The target is a DUF4224 domain-containing protein from Pseudomonadota.

Target sequence: MESPLFLTADELSTLTGFKSPARQVEWLRTKGWRFEVNGNRRAIVARKYAEKMLGCGVPEAQTYQPNFGAMQGA

Starting antibody Fv, numbered sequentially along its heavy (H:) and light (L:) chains: VH: EVQLVESGGGLVQPGGSLRLSCEASEITISDDFMNWVRQAPGKGLEWVSIIFILGRTNYADSVKGRFTISRDNSKNTMYLQMNSLRAEDTAVYYCARNDSDTEELFWGQGTLVTVSS VL: QSVLTQPPSVSAAPGQKVTISCSGSSSKIIRSYVSWYQQLPGTAPKLLIYDDNKRLSGIPDRFSGSKSGTSATLGITGLQTGDEADYYCGTLDVSISRNVFGGGTKLTVL

Co-folded model of the target and the binder:
Amino acid sequence: MESPLFLTADELSTLTGFKSPARQVEWLRTKGWRFEVNGNRRAIVARKYAEKMLGCGVPEAQTYQPNFGAMQGA
Amino acid sequence: EVQLVESGGGLVQPGGSLRLSCEASEITISDDFMNWVRQAPGKGLEWVSIIFILGRTNYADSVKGRFTISRDNSKNTMYLQMNSLRAEDTAVYYCARNDSDTEELFWGQGTLVTVSS
Amino acid sequence: QSVLTQPPSVSAAPGQKVTISCSGSSSKIIRSYVSWYQQLPGTAPKLLIYDDNKRLSGIPDRFSGSKSGTSATLGITGLQTGDEADYYCGTLDVSISRNVFGGGTKLTVL
Repeated sequence: MESPLFLTADELSTLTGFKSPARQVEWLRTKGWRFEVNGNRRAIVARKYAEKMLGCGVPEAQTYQPNFGAMQGA
Repeated sequence: EVQLVESGGGLVQPGGSLRLSCEASEITISDDFMNWVRQAPGKGLEWVSIIFILGRTNYADSVKGRFTISRDNSKNTMYLQMNSLRAEDTAVYYCARNDSDTEELFWGQGTLVTVSS
Repeated sequence: QSVLTQPPSVSAAPGQKVTISCSGSSSKIIRSYVSWYQQLPGTAPKLLIYDDNKRLSGIPDRFSGSKSGTSATLGITGLQTGDEADYYCGTLDVSISRNVFGGGTKLTVL
């Protein structure tokens, strides 16, 4: 299944610990997260951004540098 | 029954200071967005300041730099420190909380601040 | 500058109906949940209507709220002299981190 572009309402509740949209927005703002508020007062947070904010994924500035010396015995 | 009780109002000269208190019962103030709202005699409601559950604050432009909202969770009490008071600060000051589910305001009874020579 | 606009006054005879409008200077504000507050002379504001159209427990059903587009409306039927008060609309505007109020409407029962 393809992941949604934005966090779902349940995922926002898990992330912030609040079900109220206003409290979710306040949590995001206080913690310095990037988000938008849509026309229905709900926070919009990009999934890939949230994963990166919590330390998931590969650092962009450090490309993988394989240790070919260690693997030459193959 | 939930109650918000304001105190600390009174007569003060321009340039003076006052500290308002709002003591809450049957709720924990750190669980709600807490506000000060004022009403000058014969005028409408004017939002003054808010303290959010994680401690961030915001202020109306007319009071920014002069007023400071704070809370003491051990006393379940919110404060408004008002410095450099001006005649236009004369008002009844209400403590008000935004409900956690529906976000509407529940009000205390107010405390009168009069800034006059 | 986001301001909720209300008529300054309305009046009607006992037993009649009145409506009080609340419109946003920005449509973004009216897309929020609107609450209505009654302030009787010499008293603190009191919640009547929340979530645009829900009455607080104990509020008579002759008070009603509605919202359409960028405007909210408080309706009061069967007017009584005890309904003379100032009425305010309000909302928590999360985009600017503050509560916003209309200018208030004075209801006179003639």

All structures and outcomes here are computed predictions, and no experiment backs them.

What happens with leucine in place of H:Phe33 and glycine in place of H:Ser100?

Result: A large predicted loss against the start. H:Phe33 rests against the target's Ala22, Arg23 and Glu26 (target residues carry no prefix), while H:Ser100 only grazes Ser20 and Arg23. The variant cannot be placed reliably, and either substitution could be responsible.

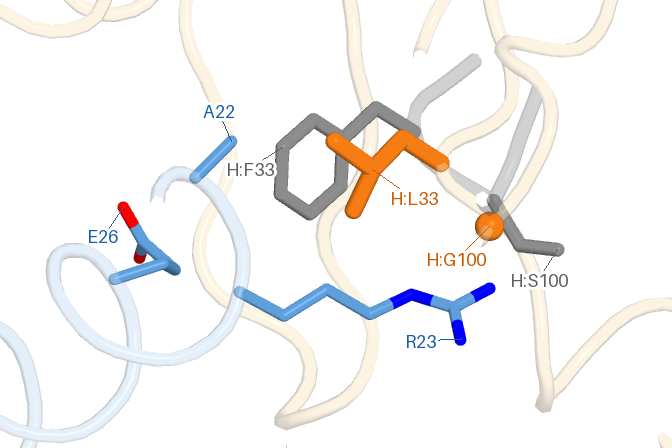
Leucine in place of H:Phe33 and glycine in place of H:Ser100, with old side chains gray, new ones orange, and the target's Ala22, Arg23 and Glu26 blue. The close-ups each come from a single predicted structure, whose polar contacts are dashed; the discussion ignores those that don't recur across predictions.

How about serine in place of H:Phe52, tyrosine in place of H:Asn98 and alanine in place of L:Leu92?

Result: This step scores far below the start and yields no dependable structure. Serine may give up the ring's packing on Glu26. H:Asn98 has no stable contact and L:Leu92 just brushes Ala22, but their replacements could also matter.

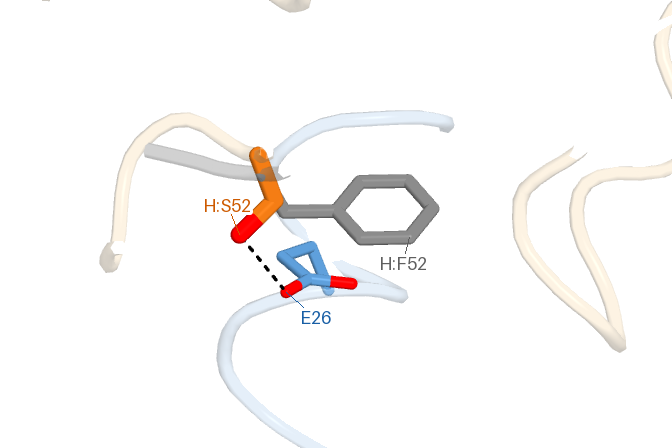
Serine in place of H:Phe52, shown with Glu26.

What does asparagine in place of H:Phe33 do alone?

Result: It is far inferior by the score, with no trustworthy binding arrangement. This isolates H:Phe33 and suggests that the helical surface at Ala22, Arg23 and Glu26 needs broad packing that a small amide cannot supply.

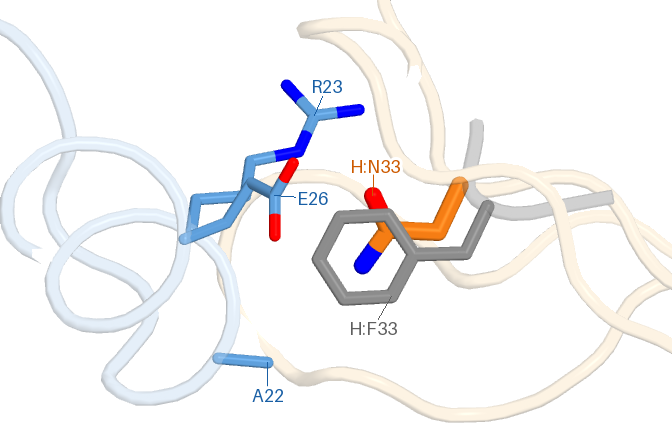
Asparagine in place of H:Phe33, with Ala22, Arg23 and Glu26.

What follows from aspartate in place of H:Ile53 and isoleucine in place of H:Thr102?

Result: A predicted gain, and both substitutions enter the running best. Where H:Ile53 lies against Phe18 and Arg23, aspartate forms a salt bridge with Arg23. Position H:102 has no steady contact before or after, but H:Glu104 gains a salt bridge to Arg41. Pairing acids with these arginines plausibly helps, though neither substitution is tested alone.

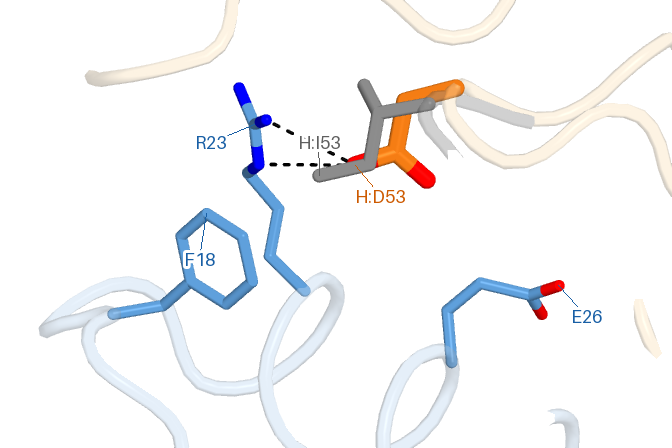
Aspartate in place of H:Ile53, with Phe18, Arg23 and Glu26.

What if tryptophan stands in place of both H:Arg56 and L:Tyr33?

Result: The variant is much less likely to bind than the running best, by the model, and its position is uncertain. Tryptophan cannot reproduce the salt bridge from H:Arg56 to Glu26, and its bulk may disturb the fit of L:Tyr33 against Arg41.

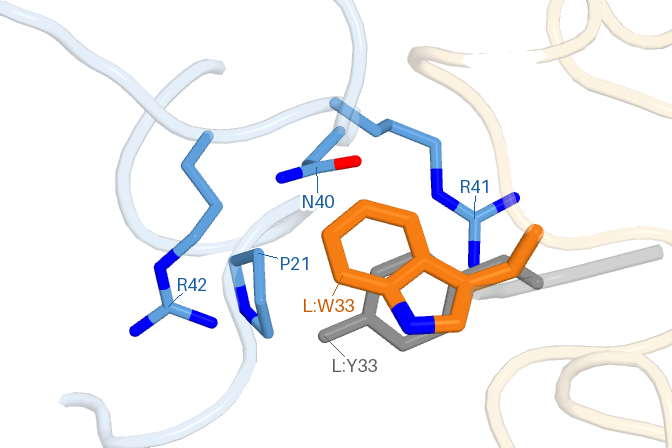
Tryptophan in place of L:Tyr33, overlaid on the earlier design's pose, with Pro21, Asn40, Arg41 and Arg42.

How do phenylalanine in place of H:Leu54, glutamine in place of H:Arg56 and serine in place of L:Thr91 fare?

Result: They greatly underperform in silico, leaving no reliable complex. Glutamine lacks the charge that pairs with Glu26, and phenylalanine may crowd leucine's seat on Trp27 and Thr30. L:Thr91 only skims Arg41 beforehand.

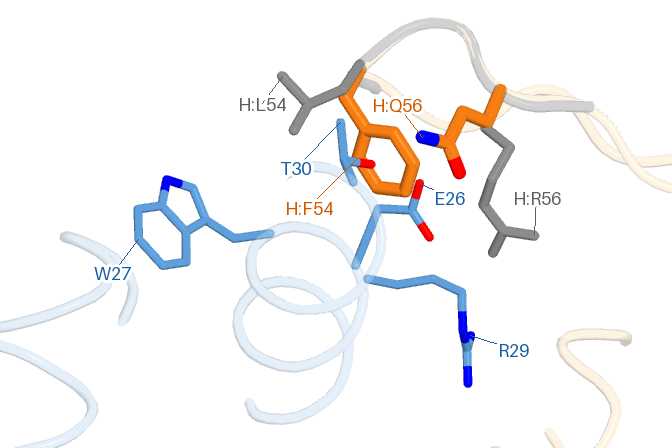
Glutamine in place of H:Arg56 and phenylalanine in place of H:Leu54, overlaid on the earlier pose, with Glu26, Trp27, Arg29 and Thr30.

And methionine in place of H:Phe33, with alanine in place of H:Leu54?

Result: The predicted loss is large, and the docking is unresolved. Both positions stay nonpolar, so shape probably matters: methionine has no flat ring for Ala22, Arg23 and Glu26, and alanine may fall short of Trp27 and Thr30.

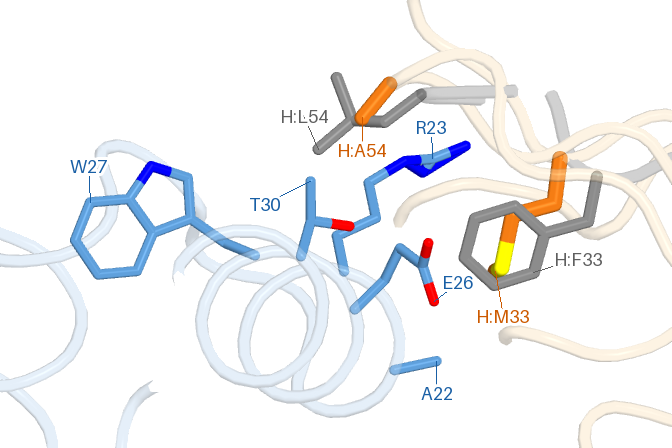
Methionine in place of H:Phe33 and alanine in place of H:Leu54, with Ala22, Arg23, Glu26, Trp27 and Thr30.

What comes of methionine in place of L:Val94?

Result: It scores above the running best and is carried forward. Methionine retains valine's packing on Ala22, Val25 and Arg41 and the backbone hydrogen bond to Arg29, while trading Val37 for Glu26. The longer, flexible chain seems to fit this patch better. Elsewhere, H:Ser100 gains a backbone hydrogen bond to Ser20, and H:Glu103 and L:Leu92 settle against Arg41 as L:Tyr33 leaves it.

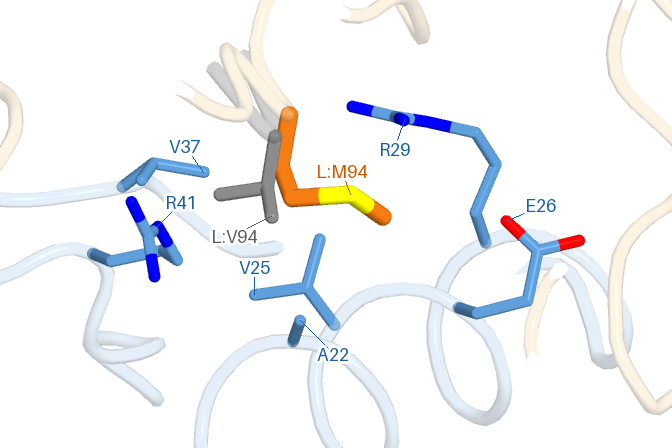
Methionine in place of L:Val94, with Ala22, Val25, Glu26, Arg29, Val37 and Arg41.

What would you expect from serine in place of H:Phe33, lysine in place of H:Arg56 and threonine in place of L:Ser32?

Result: This step is far inferior by the score and has no convincing placement. Losing the H:Phe33 ring is a likely cause. Lysine, though still positive, might also miss Glu26, and threonine might disturb the backbone hydrogen bond between L:Ser32 and Gly39.

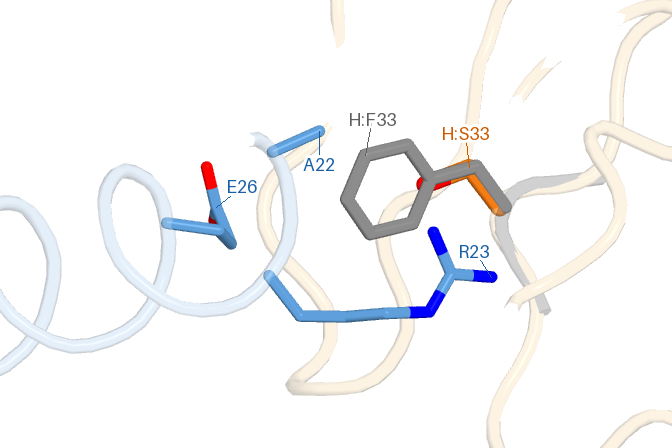
Serine in place of H:Phe33, overlaid on the earlier pose, with Ala22, Arg23 and Glu26.

What about glutamate in place of both H:Asp32 and H:Leu54?

Result: The pair scores far below the running best. H:Glu32 preserves the salt bridge to Arg23, but H:Glu54 loses Trp27 and keeps only Thr30. H:Asp53 now sits near the like-charged Glu26, and H:Glu103 loses its salt bridge to Arg41. Another acid here probably costs packing and adds repulsion.

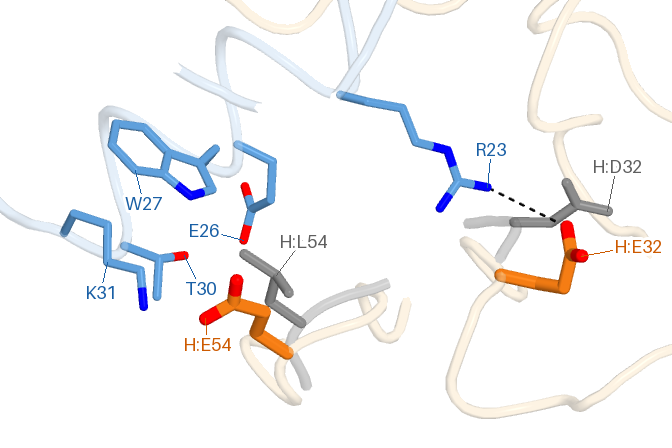
Glutamate in place of H:Leu54 and H:Asp32, with Arg23, Glu26, Trp27, Thr30 and Lys31.

Where do tyrosine in place of H:Phe52, aspartate in place of L:Tyr33 and tyrosine in place of L:Leu92 lead?

Result: To a large predicted loss. H:Tyr52 still meets Glu26, and L:Asp33 exchanges packing on Asn40 for a salt bridge to Arg41. However, H:Glu104 loses its own bridge to Arg41, and L:Tyr92 leaves that arginine for Ala22. The new charge pair apparently cannot offset the disrupted network.

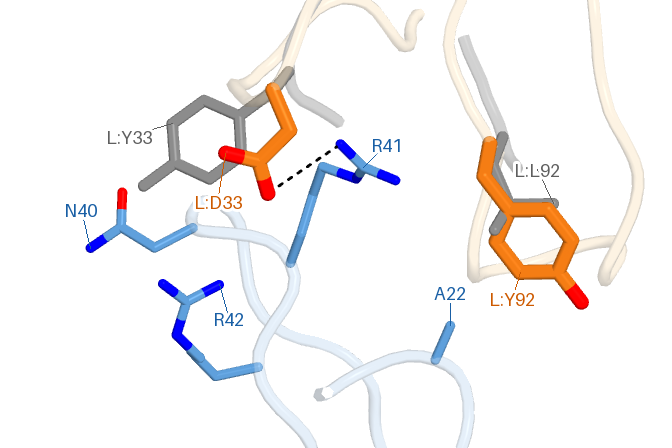
Tyrosine in place of L:Leu92 and aspartate in place of L:Tyr33, with Ala22, Asn40, Arg41 and Arg42.

How does the design take leucine in place of H:Phe52, valine in place of H:Ile102 and tyrosine in place of H:Glu104?

Result: It underperforms by a wide margin in silico. H:Leu52 still touches Glu26, but Arg41 loses its salt bridges with H:Glu104 and H:Glu103, along with a glancing contact from H:102. Leaving that arginine without its acids is a plausible cause.

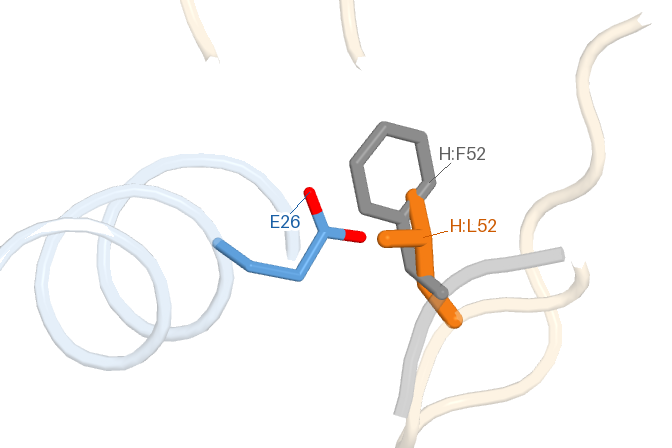
Leucine in place of H:Phe52, with Glu26.

What is the effect of aspartate in place of H:Asn98?

Result: The design is less likely to bind, by the model. This previously unengaged position gains a backbone hydrogen bond to Arg23, yet H:Ser100 loses its bond to Ser20 and H:Glu103 lets go of Ala22. The added charge may rearrange the heavy chain's third binding loop.

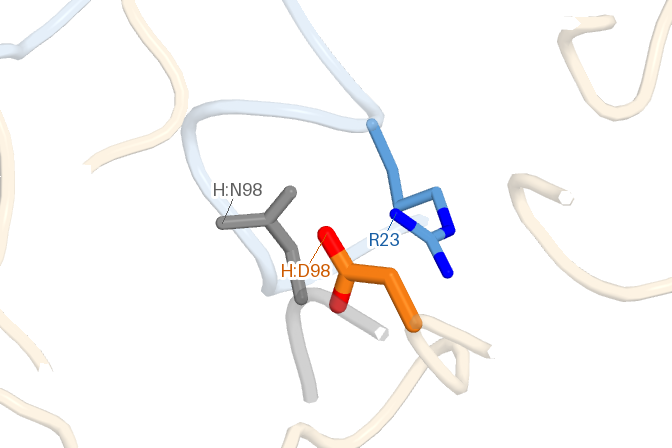
Aspartate in place of H:Asn98, with Arg23.

What happens with proline in place of H:Arg56 and methionine in place of L:Ile30?

Result: The variant scores far below the running best and cannot be docked with confidence. Proline removes the charge facing Glu26 and constrains the backbone. That makes it the likelier cause, since L:Ile30 has no consistent target contact.

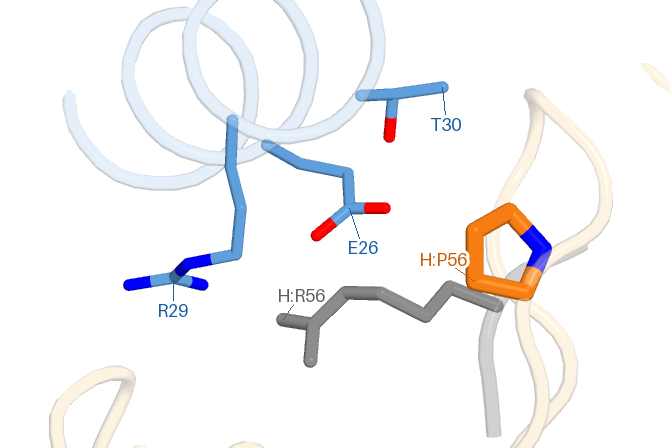
Proline in place of H:Arg56, with Glu26, Arg29 and Thr30.

How about glutamate in place of H:Asp31, serine in place of H:Leu54 and asparagine in place of L:Arg31?

Result: A predicted loss. H:Glu31 keeps the backbone hydrogen bond to Arg23. H:Ser54 stays on Thr30 and hydrogen-bonds to Glu26 but surrenders Trp27, while L:Asn31 loosens the contact with Gly39. H:Asp53 also approaches Glu26, and L:Leu92 releases Arg41. Together these costs seem to outweigh the new bond.

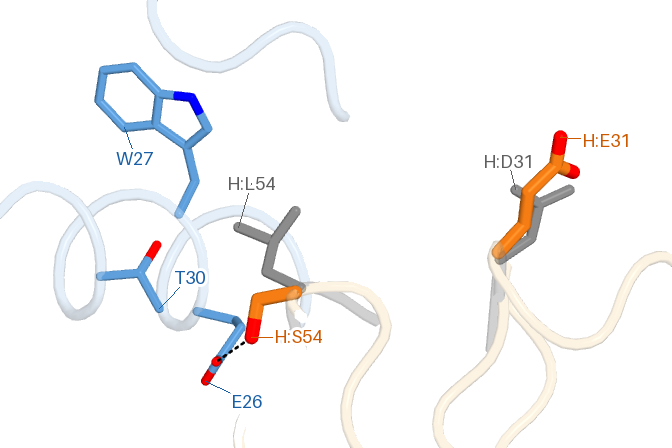
Serine in place of H:Leu54 and glutamate in place of H:Asp31, with Glu26, Trp27 and Thr30.

What do aspartate in place of H:Ser100, tyrosine in place of L:Arg31 and arginine in place of L:Ser95 do?

Result: The combination is superior by the score and becomes the running best. Where L:Arg31 rests only on Gly39, tyrosine covers Asn38 too and hydrogen-bonds to the backbone of Val37. L:Arg95 lies against Val37, whereas serine merely grazes Arg29. H:Asp100 gives up the bond to Ser20 and the packing on Arg23, touching both only lightly. Broader coverage from Val37 to Gly39 may explain the gain, but no substitution can be credited alone.

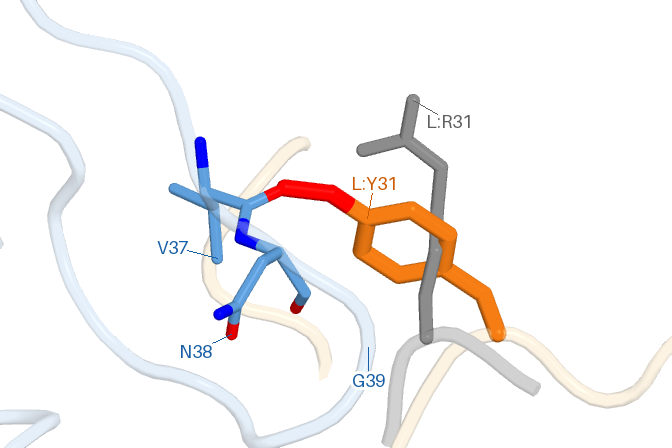
Tyrosine in place of L:Arg31, with Val37, Asn38 and Gly39.

This design is the best overall and scores far above the start. It carries H:Asp53, H:Asp100, H:Ile102, L:Tyr31, L:Met94 and L:Arg95, and its interface is predicted with confidence.

Final sequence: VH: EVQLVESGGGLVQPGGSLRLSCEASEITISDDFMNWVRQAPGKGLEWVSIIFDLGRTNYADSVKGRFTISRDNSKNTMYLQMNSLRAEDTAVYYCARNDDDIEELFWGQGTLVTVSS VL: QSVLTQPPSVSAAPGQKVTISCSGSSSKIIYSYVSWYQQLPGTAPKLLIYDDNKRLSGIPDRFSGSKSGTSATLGITGLQTGDEADYYCGTLDMRISRNVFGGGTKLTVL

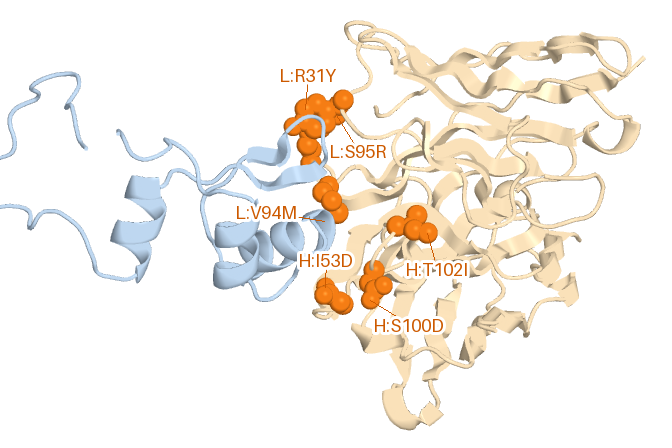
The whole final complex, with the target pale blue, the binder pale orange and side chains that differ from the start as orange spheres.

So what does this target want from a binder? Along its helix, the predictions favor phenylalanine at H:33 against Ala22 and Arg23, phenylalanine at H:52 and arginine at H:56 against Glu26, leucine at H:54 on Trp27 and Thr30, and flexible, nonpolar methionine at L:94. Only H:33 and L:94 among these are supported by single substitutions.

Around Arg41, they favor acids at H:103 and H:104, with leucine at L:92 and tyrosine at L:33. From Val37 to Gly39, they favor a hydrogen-bonding ring at L:31 and a long side chain at L:95. The role of H:Asp53 is less certain, since its salt bridge to Arg23 is not among the final contacts.

The predictions argue against removing the H:33 ring or putting aspartate at H:98. From combined substitutions, they also discourage replacing H:Phe52, H:Leu54 or H:Arg56, crowding Glu26 with acids, and gaining a polar contact at the expense of the network around Arg41.